# Nanobody mutations against a bacterial carrier domain-containing protein

The target was a bacterial carrier domain-containing protein: MINAEKIIEIISSTGVVKDMSKFDPKKSFSDNGIDSLDSFTVFLAVEEQLGVKFSDEESVKIKSAAEMVDLLNSR

The starting nanobody, numbered sequentially along its chain, was: QVQLQESGGGLVQAGGSLRLSCAASGSLFSDDIAGWYRQAPGKQRELVAAIRSAAFLGYANSVKGRFTISRDNAANTVYLQMNSLKPEDTAVYYCNVIRPLRPGVDDSYWGQGTQVTVSS

Structure prediction before any mutation:
């Protein structure tokens, strides 16, 4: 079971979000100011640190940290 | 061991286009992560685009909508199509491939770079 705090911790570790106090995991990556390269970086960091792999289909569907948590927990 | 060779750079006027190629000296694996970095004089090297598959790729905001990264695994080649070029795109462009071997262990390969110069 993956909790949201672990995903938020991984996102923080990437440095793509400069002020984590303003980060809203329910908002889309783009609404949090995370461009497509930064979101690419987040997905890779999650794969590396959790030992998981996102399919192409999953990568297109996941738009937020909350959706990522929900998808990982539905497996 | 993978060797990477960039080509396609040159001098172009603002608004023009260039297509960069990065030829690999061996097979590109489906899990390899290819990227294009650039470095302008006096600046740090920056990642501008990265790709694992046609559905898993990303662009820096400064190039989004103008640059397209792609890969052709049959040709073992990575491309960067650069449209609507601006003088600020002037840099040496480097191809990079990261090959995951196991969790926490990657091989990383770099090309020698190709100069792109955009005149106003």
């Amino acid at each position: 079971m993956i909790n949201a705090e672990k995903i938020i911790e991984i996102i923080s570790s990437t440095g793509v979000v400069k002020d984590m106090s303003k980060f809203d995991p329910k908002k889309s990556f783009s609404d949090n100011g995370i461009d497509s390269l930064d979101s690419f970086t987040v997905f890779l960091a999650v794969e590396e640190q959790l030992g998981v792999k996102f399919s192409d289909e999953e990568s297109v569907k996941i738009k937020s940290a909350a959706e990522m948590v929900d998808l990982l927990n539905s497996r | 061991q993978v060797q990477l060779q960039e080509s396609g750079g040159g001098l172009v006027q603002a608004g023009g286009s260039l297509r960069l190629s990065c030829a690999a000296s061996g097979s590109l694996f489906s899990d390899d992560i290819a990227g294009w970095y650039r470095q302008a004089p006096g600046k740090q090297r920056e990642l501008v685009a990265a790709i694992r598959s046609a559905a898993f790729l990303g662009y820096a905001n400064s190039v989004k909508g103008r640059f397209t990264i792609s890969r052709d695994n049959a040709a073992n080649t990575v491309y960067l199509q650069m449209n609507s070029l601006k003088p600020e795109d002037t840099a040496v462009y480097y191809c990079n491939v990261i090959r995951p071997l196991r969790p926490g262990v990657d091989d990383s390969y770099w090309g020698q770079g190709t100069q792109v110069t955009v005149s106003s």

Every structure here was modelled, and every binding outcome was predicted from those models rather than measured.

## The surface around target Leu37 and Phe40

Round 1, A50V in CDR2, gave a predicted gain. Binder Ala50 had rested against target Phe40, whereas valine reached both Phe40 and Leu37. Elsewhere, binder Arg52 picked up contact with target Phe40, and binder Asn61 lost its packing against target Asp35. The two extra methyl groups probably filled out this hydrophobic patch. The variant became the incumbent, the best design so far and the basis for further mutations.

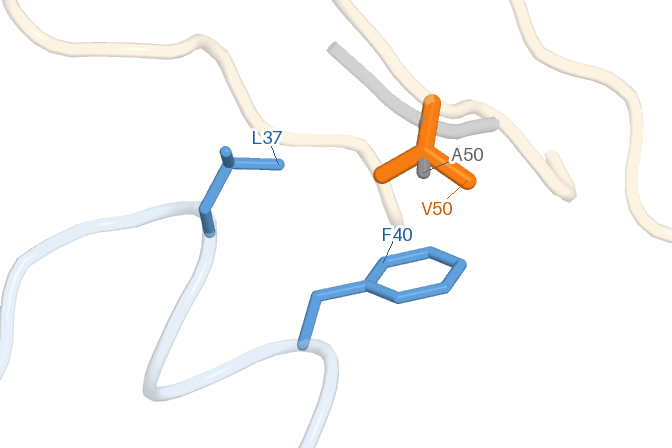
A50V is shown beside target Leu37 and Phe40, with the old side chain in gray, the new one in orange and target residues in blue. The close-ups each come from a single predicted structure, whose polar contacts are dashed; some don't hold up in repeat predictions, and the text doesn't count them.

In round 2, G58A in CDR2 left the prediction essentially unchanged. Binder Gly58 had only grazed target Ser36, Leu37 and Phe40, and alanine settled against them. Meanwhile, binder Arg52 lost its contact with target Phe40, and binder Asp106 no longer lay near target Glu48. A methyl group apparently fitted without net benefit, and Gly58 stayed.

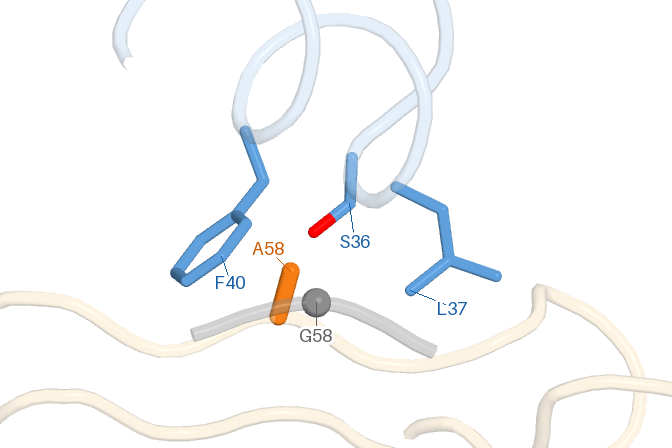
G58A is shown with target Ser36, Leu37 and Phe40.

V50Y, in round 3, brought a large predicted loss. Valine had fitted against target Leu37 and Phe40, but the tyrosine variant could not be placed reliably on the target. Since valine had outdone alanine, the site seemed to have room for a small branched group, though not for a phenol ring.

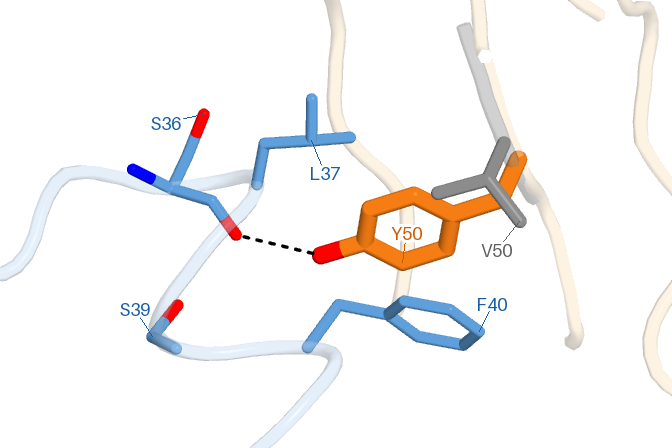
V50Y is shown with target Ser36, Leu37, Ser39 and Phe40.

Round 4 tried I33V in CDR1, with neither a predicted gain nor a loss. Valine, one carbon smaller, kept isoleucine's contacts with target Phe40 and Leu44, and binder Asn61 again met target Asp35. Either branched hydrophobic residue appeared adequate, and the incumbent kept Ile33.

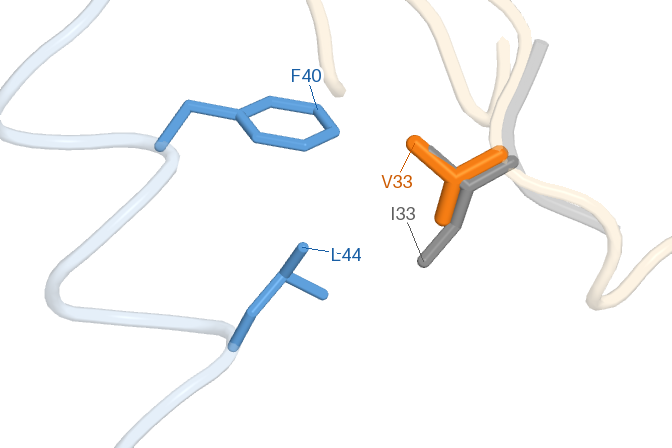
I33V is shown with target Phe40 and Leu44.

## Loop positions and surface charge

A predicted loss followed D31T in round 5. Binder Asp31, in CDR1, had formed a salt bridge with target Lys53, which the neutral threonine hardly reached. Losing that charge pair was the likely cost, even though binder Asp106 also ceased to sit near the like charge of target Glu48.

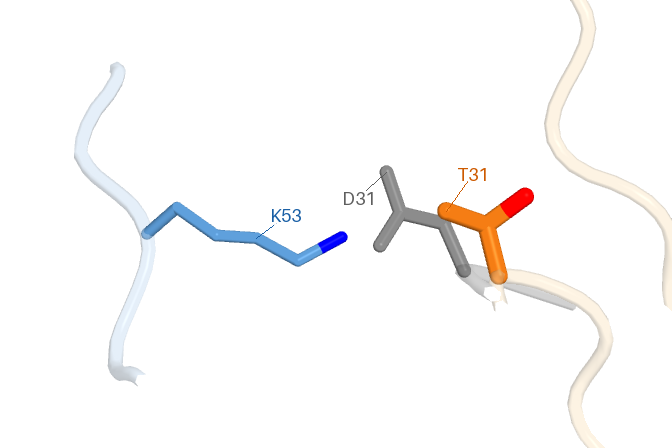
D31T is shown with target Lys53.

Round 6 introduced A54R in CDR2 and produced a predicted gain. Neither alanine nor arginine made lasting contact with the target, and the only other change was that binder Arg52 came off target Phe40. The contacts did not explain the result. Arg54 joined Val50 in the incumbent.

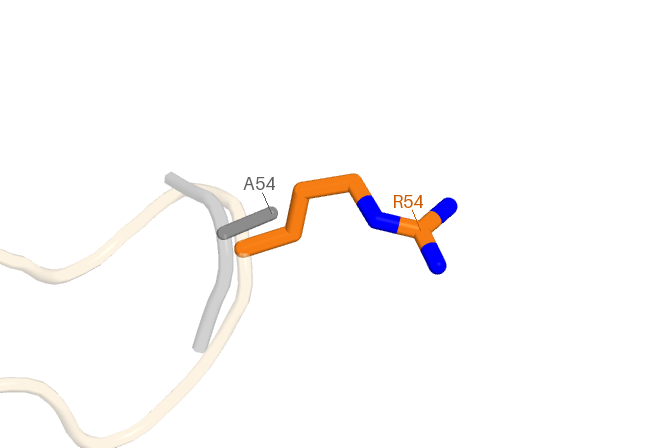
A54R is shown with no target residue close enough to be drawn.

With D106E in CDR3, round 7 made no appreciable difference to the prediction. Binder Asp106 had sat near target Glu48, two negative charges together. Glutamate had no steady partner, and binder Arg52 returned to target Phe40. Simply moving the acid away seemed to offer little, so the mutation was not kept.

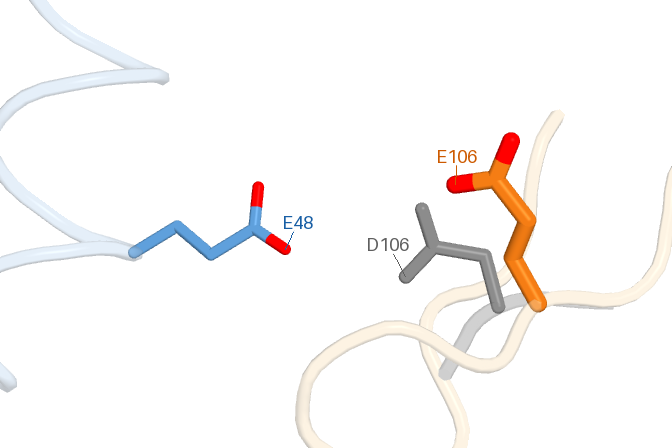
D106E is shown with target Glu48.

## CDR2 against the target helices

Round 8, G58K, ended in a large predicted loss. Glycine had lain just within reach of target Ser36, Leu37 and Phe40, and with lysine no dependable model of the complex emerged. A space that had accepted alanine was probably too tight, and perhaps too nonpolar, for a long charged chain.

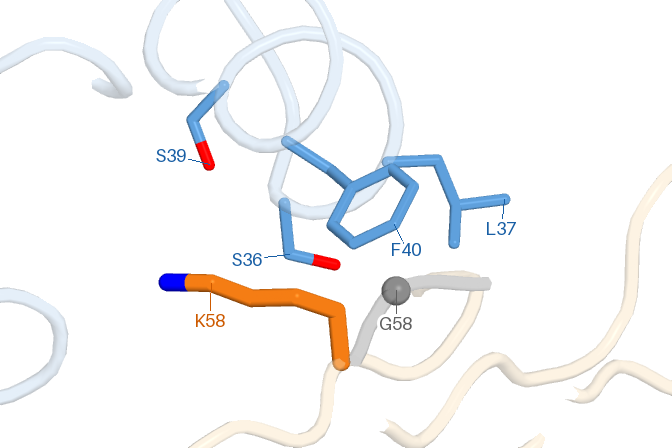
G58K is shown with target Ser36, Leu37, Ser39 and Phe40.

In round 9, R52V caused a large predicted loss. Binder Arg52 had made a salt bridge with target Glu47, while lying near the positive charge of target Lys53. With valine, the binding arrangement became uncertain. A short, uncharged side chain could not replace the bridge, which presumably mattered more than any relief from repulsion.

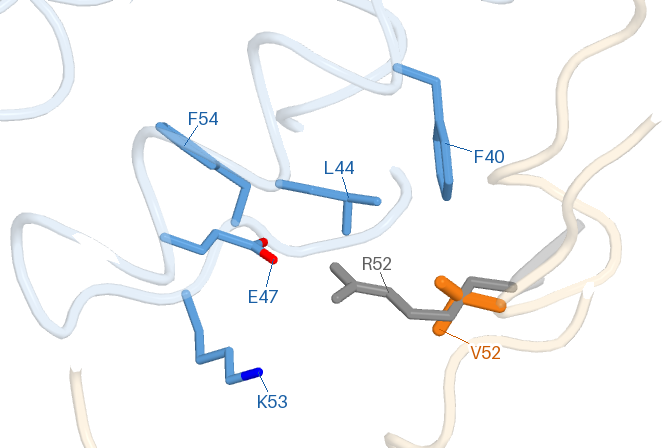
R52V is shown with target Phe40, Leu44, Glu47, Lys53 and Phe54.

The predicted loss from S53A in round 10 was also large. Binder Ser53 had been hydrogen bonded to target Asp56, and the alanine variant had no trustworthy placement. The mutation removed only a hydroxyl group, suggesting that this small donor, paired with a carboxylate, helped anchor the loop.

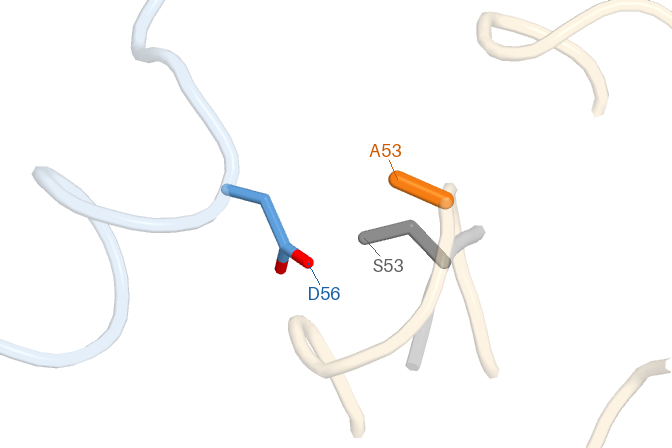
S53A is shown with target Asp56.

Round 11 tested R52W and returned a large predicted loss. Tryptophan offered bulk and a broad nonpolar face, but no positive charge to maintain arginine's bridge to target Glu47, and the complex could not be modelled with confidence. Size alone did not appear to satisfy this position.

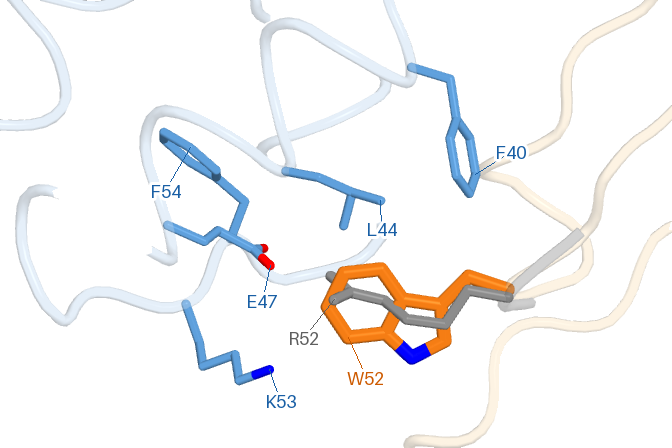
R52W is laid onto the earlier design's pose, with target Phe40, Leu44, Glu47, Lys53 and Phe54.

F56W led to a large predicted loss in round 12. Binder Phe56 had nestled against target Phe40, Phe43 and Leu44, a hydrophobic cluster well suited to a phenyl ring. The tryptophan variant found no convincing fit. Although also aromatic, its fused rings may have been too large or differently shaped for the space.

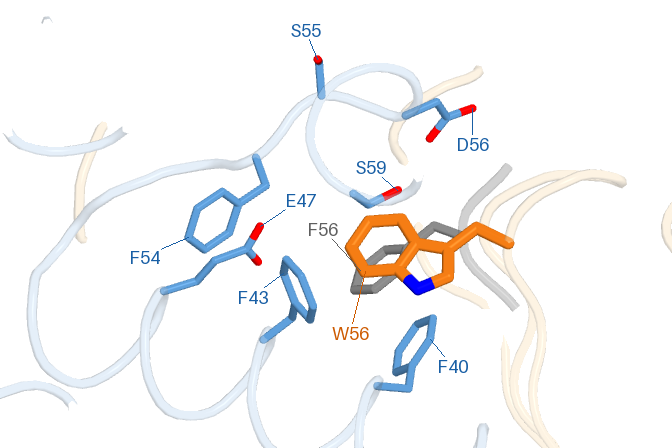
F56W is shown with nearby target residues, including Phe40, Phe43, Glu47 and Ser59.

Round 13, L57I, registered a predicted loss. Binder Leu57 had only brushed target Phe40, and isoleucine brushed both Phe40 and Ser36. Such faint contacts explained little, although branching closer to the backbone might have disturbed the local shape of CDR2.

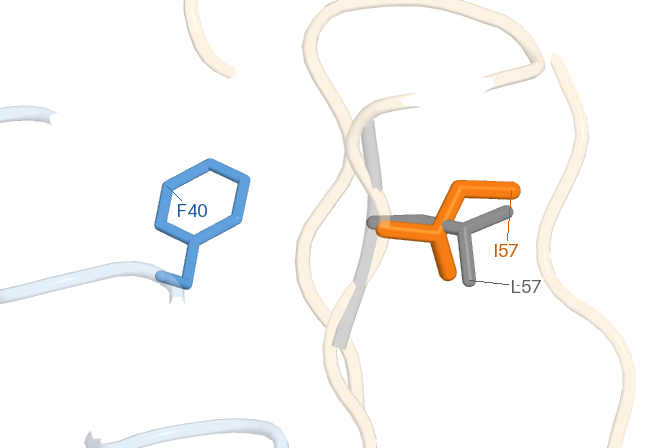
L57I is shown with target Phe40.

For Y59G in round 14, the result was a large predicted loss. Binder Tyr59 had made a backbone hydrogen bond to target Ser36, whereas the glycine variant's position on the target was unresolved. Glycine could in principle make the same bond, so the cause may have been added flexibility or the loss of the ring's support within the nanobody.

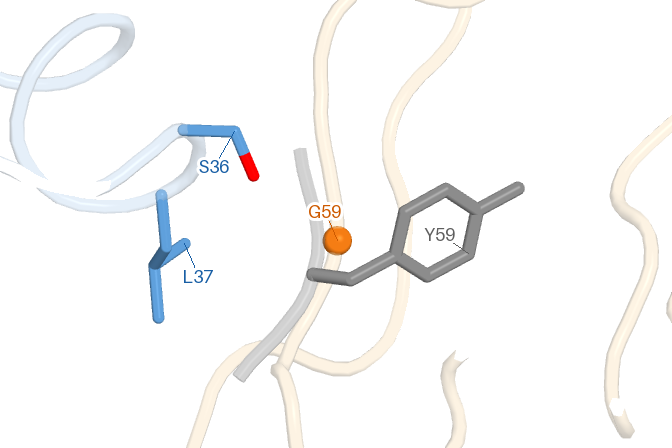
Y59G is shown with target Ser36 and Leu37.

In round 15, R52I incurred a large predicted loss. Like valine and tryptophan, isoleucine lacked the charge that had paired arginine with target Glu47, and it yielded no reliable complex. Similar results from hydrophobic residues of different sizes pointed to charge as the missing property.

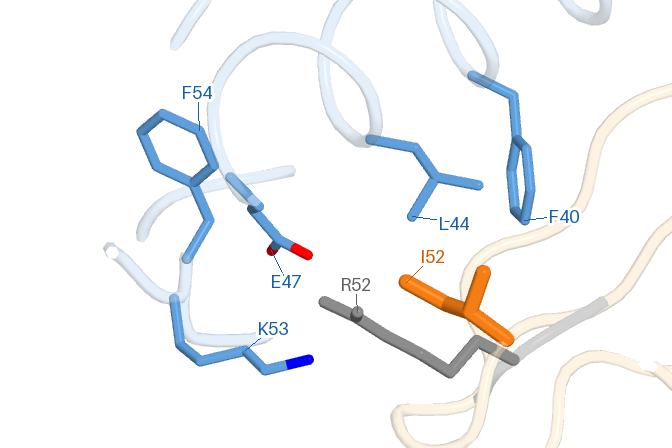
R52I is laid onto the earlier design's pose, with target Phe40, Leu44, Glu47, Lys53 and Phe54.

R52K, in round 16, delivered a predicted gain. Lysine preserved the salt bridge to target Glu47, remained near target Lys53 and also lay against target Phe40. Binder Ala55 gained backbone hydrogen bonds to target Asp56 and Ser59, while binder Phe56 gained contact with target Glu47. The slimmer cation may have let the loop settle more closely while keeping its charge pair. Lys52 entered the incumbent alongside Val50 and Arg54.

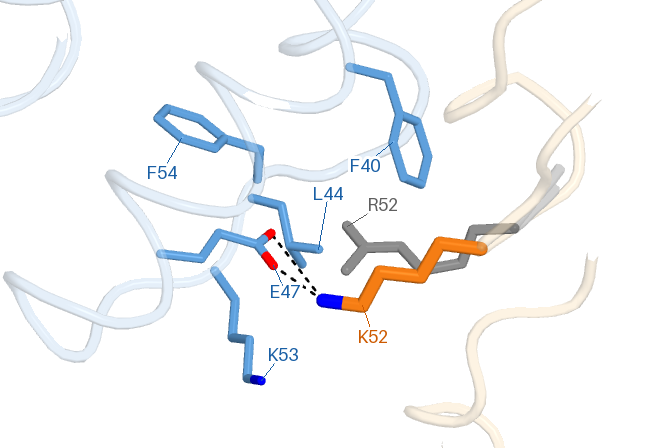
R52K is shown with target Phe40, Leu44, Glu47, Lys53 and Phe54.

Round 17 brought G58F and a large predicted loss. Where glycine had skimmed target Ser36, Leu37 and Phe40, phenylalanine left no credible binding geometry. Both a charged and a nonpolar large residue had now fared badly here while alanine was tolerated, making crowding the simplest explanation.

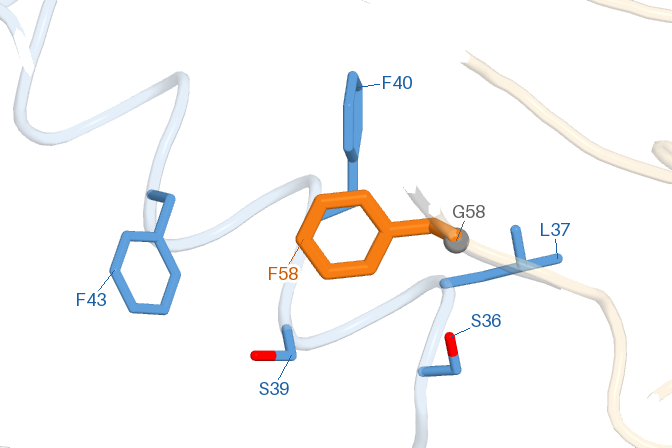
G58F is laid onto the earlier design's pose, with target Ser36, Leu37, Ser39, Phe40 and Phe43.

## CDR3 and target Glu48

In round 18, D106K yielded a predicted gain. In the incumbent, Asp106 no longer had any steady target contact, but lysine formed a salt bridge with target Glu48. Exchanging one acid for another had changed little, so the benefit probably came from creating an attraction. Lys106 was kept.

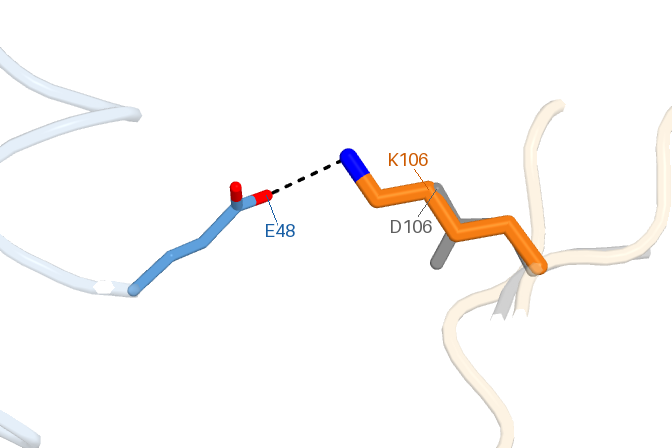
D106K is shown with target Glu48.

## The interface as a whole

The best design carried A50V+R52K+A54R+D106K, showed a large predicted gain over the start and had a confidently modelled interface.

Its sequence was: QVQLQESGGGLVQAGGSLRLSCAASGSLFSDDIAGWYRQAPGKQRELVAVIKSRAFLGYANSVKGRFTISRDNAANTVYLQMNSLKPEDTAVYYCNVIRPLRPGVKDSYWGQGTQVTVSS

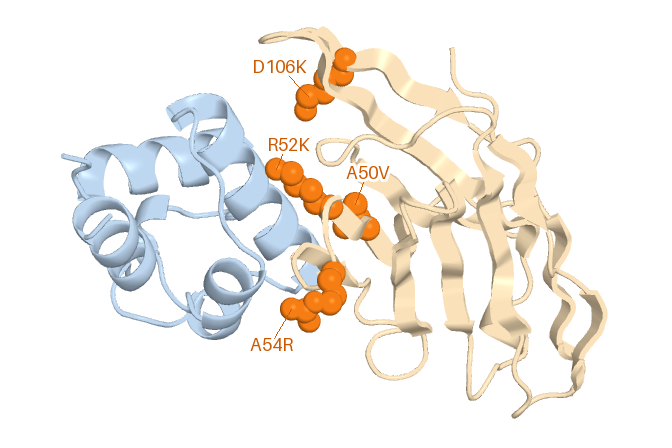
The whole final complex is shown with the target in pale blue, the binder in pale orange and the side chains that differ from the start as orange spheres.

The predictions favored a closely fitted hydrophobic center around target Phe40, met by binder Ile33, Val50 and Phe56, with framework Leu47 covering target Leu37. On the binder, position 33 accepted isoleucine or valine, position 50 did best with valine, and position 56 preferred phenylalanine to tryptophan. Position 58 tolerated glycine or alanine.

Around that center, they favored complementary polar groups: binder Asp31 for target Lys53, the hydroxyl of binder Ser53 for target Asp56, and binder Lys106 for target Glu48. Target Glu47 called for a positive residue at binder position 52, with lysine ahead of arginine. Binder Arg54, Leu57 and Tyr59 were also preferred to the alternatives tried, for reasons the contacts left unclear.

The changes to avoid, according to the models, were bulky residues at binder positions 50 and 58, a larger ring at 56, glycine at 59, and removal of the charge at 31 or 52 or the hydroxyl at 53.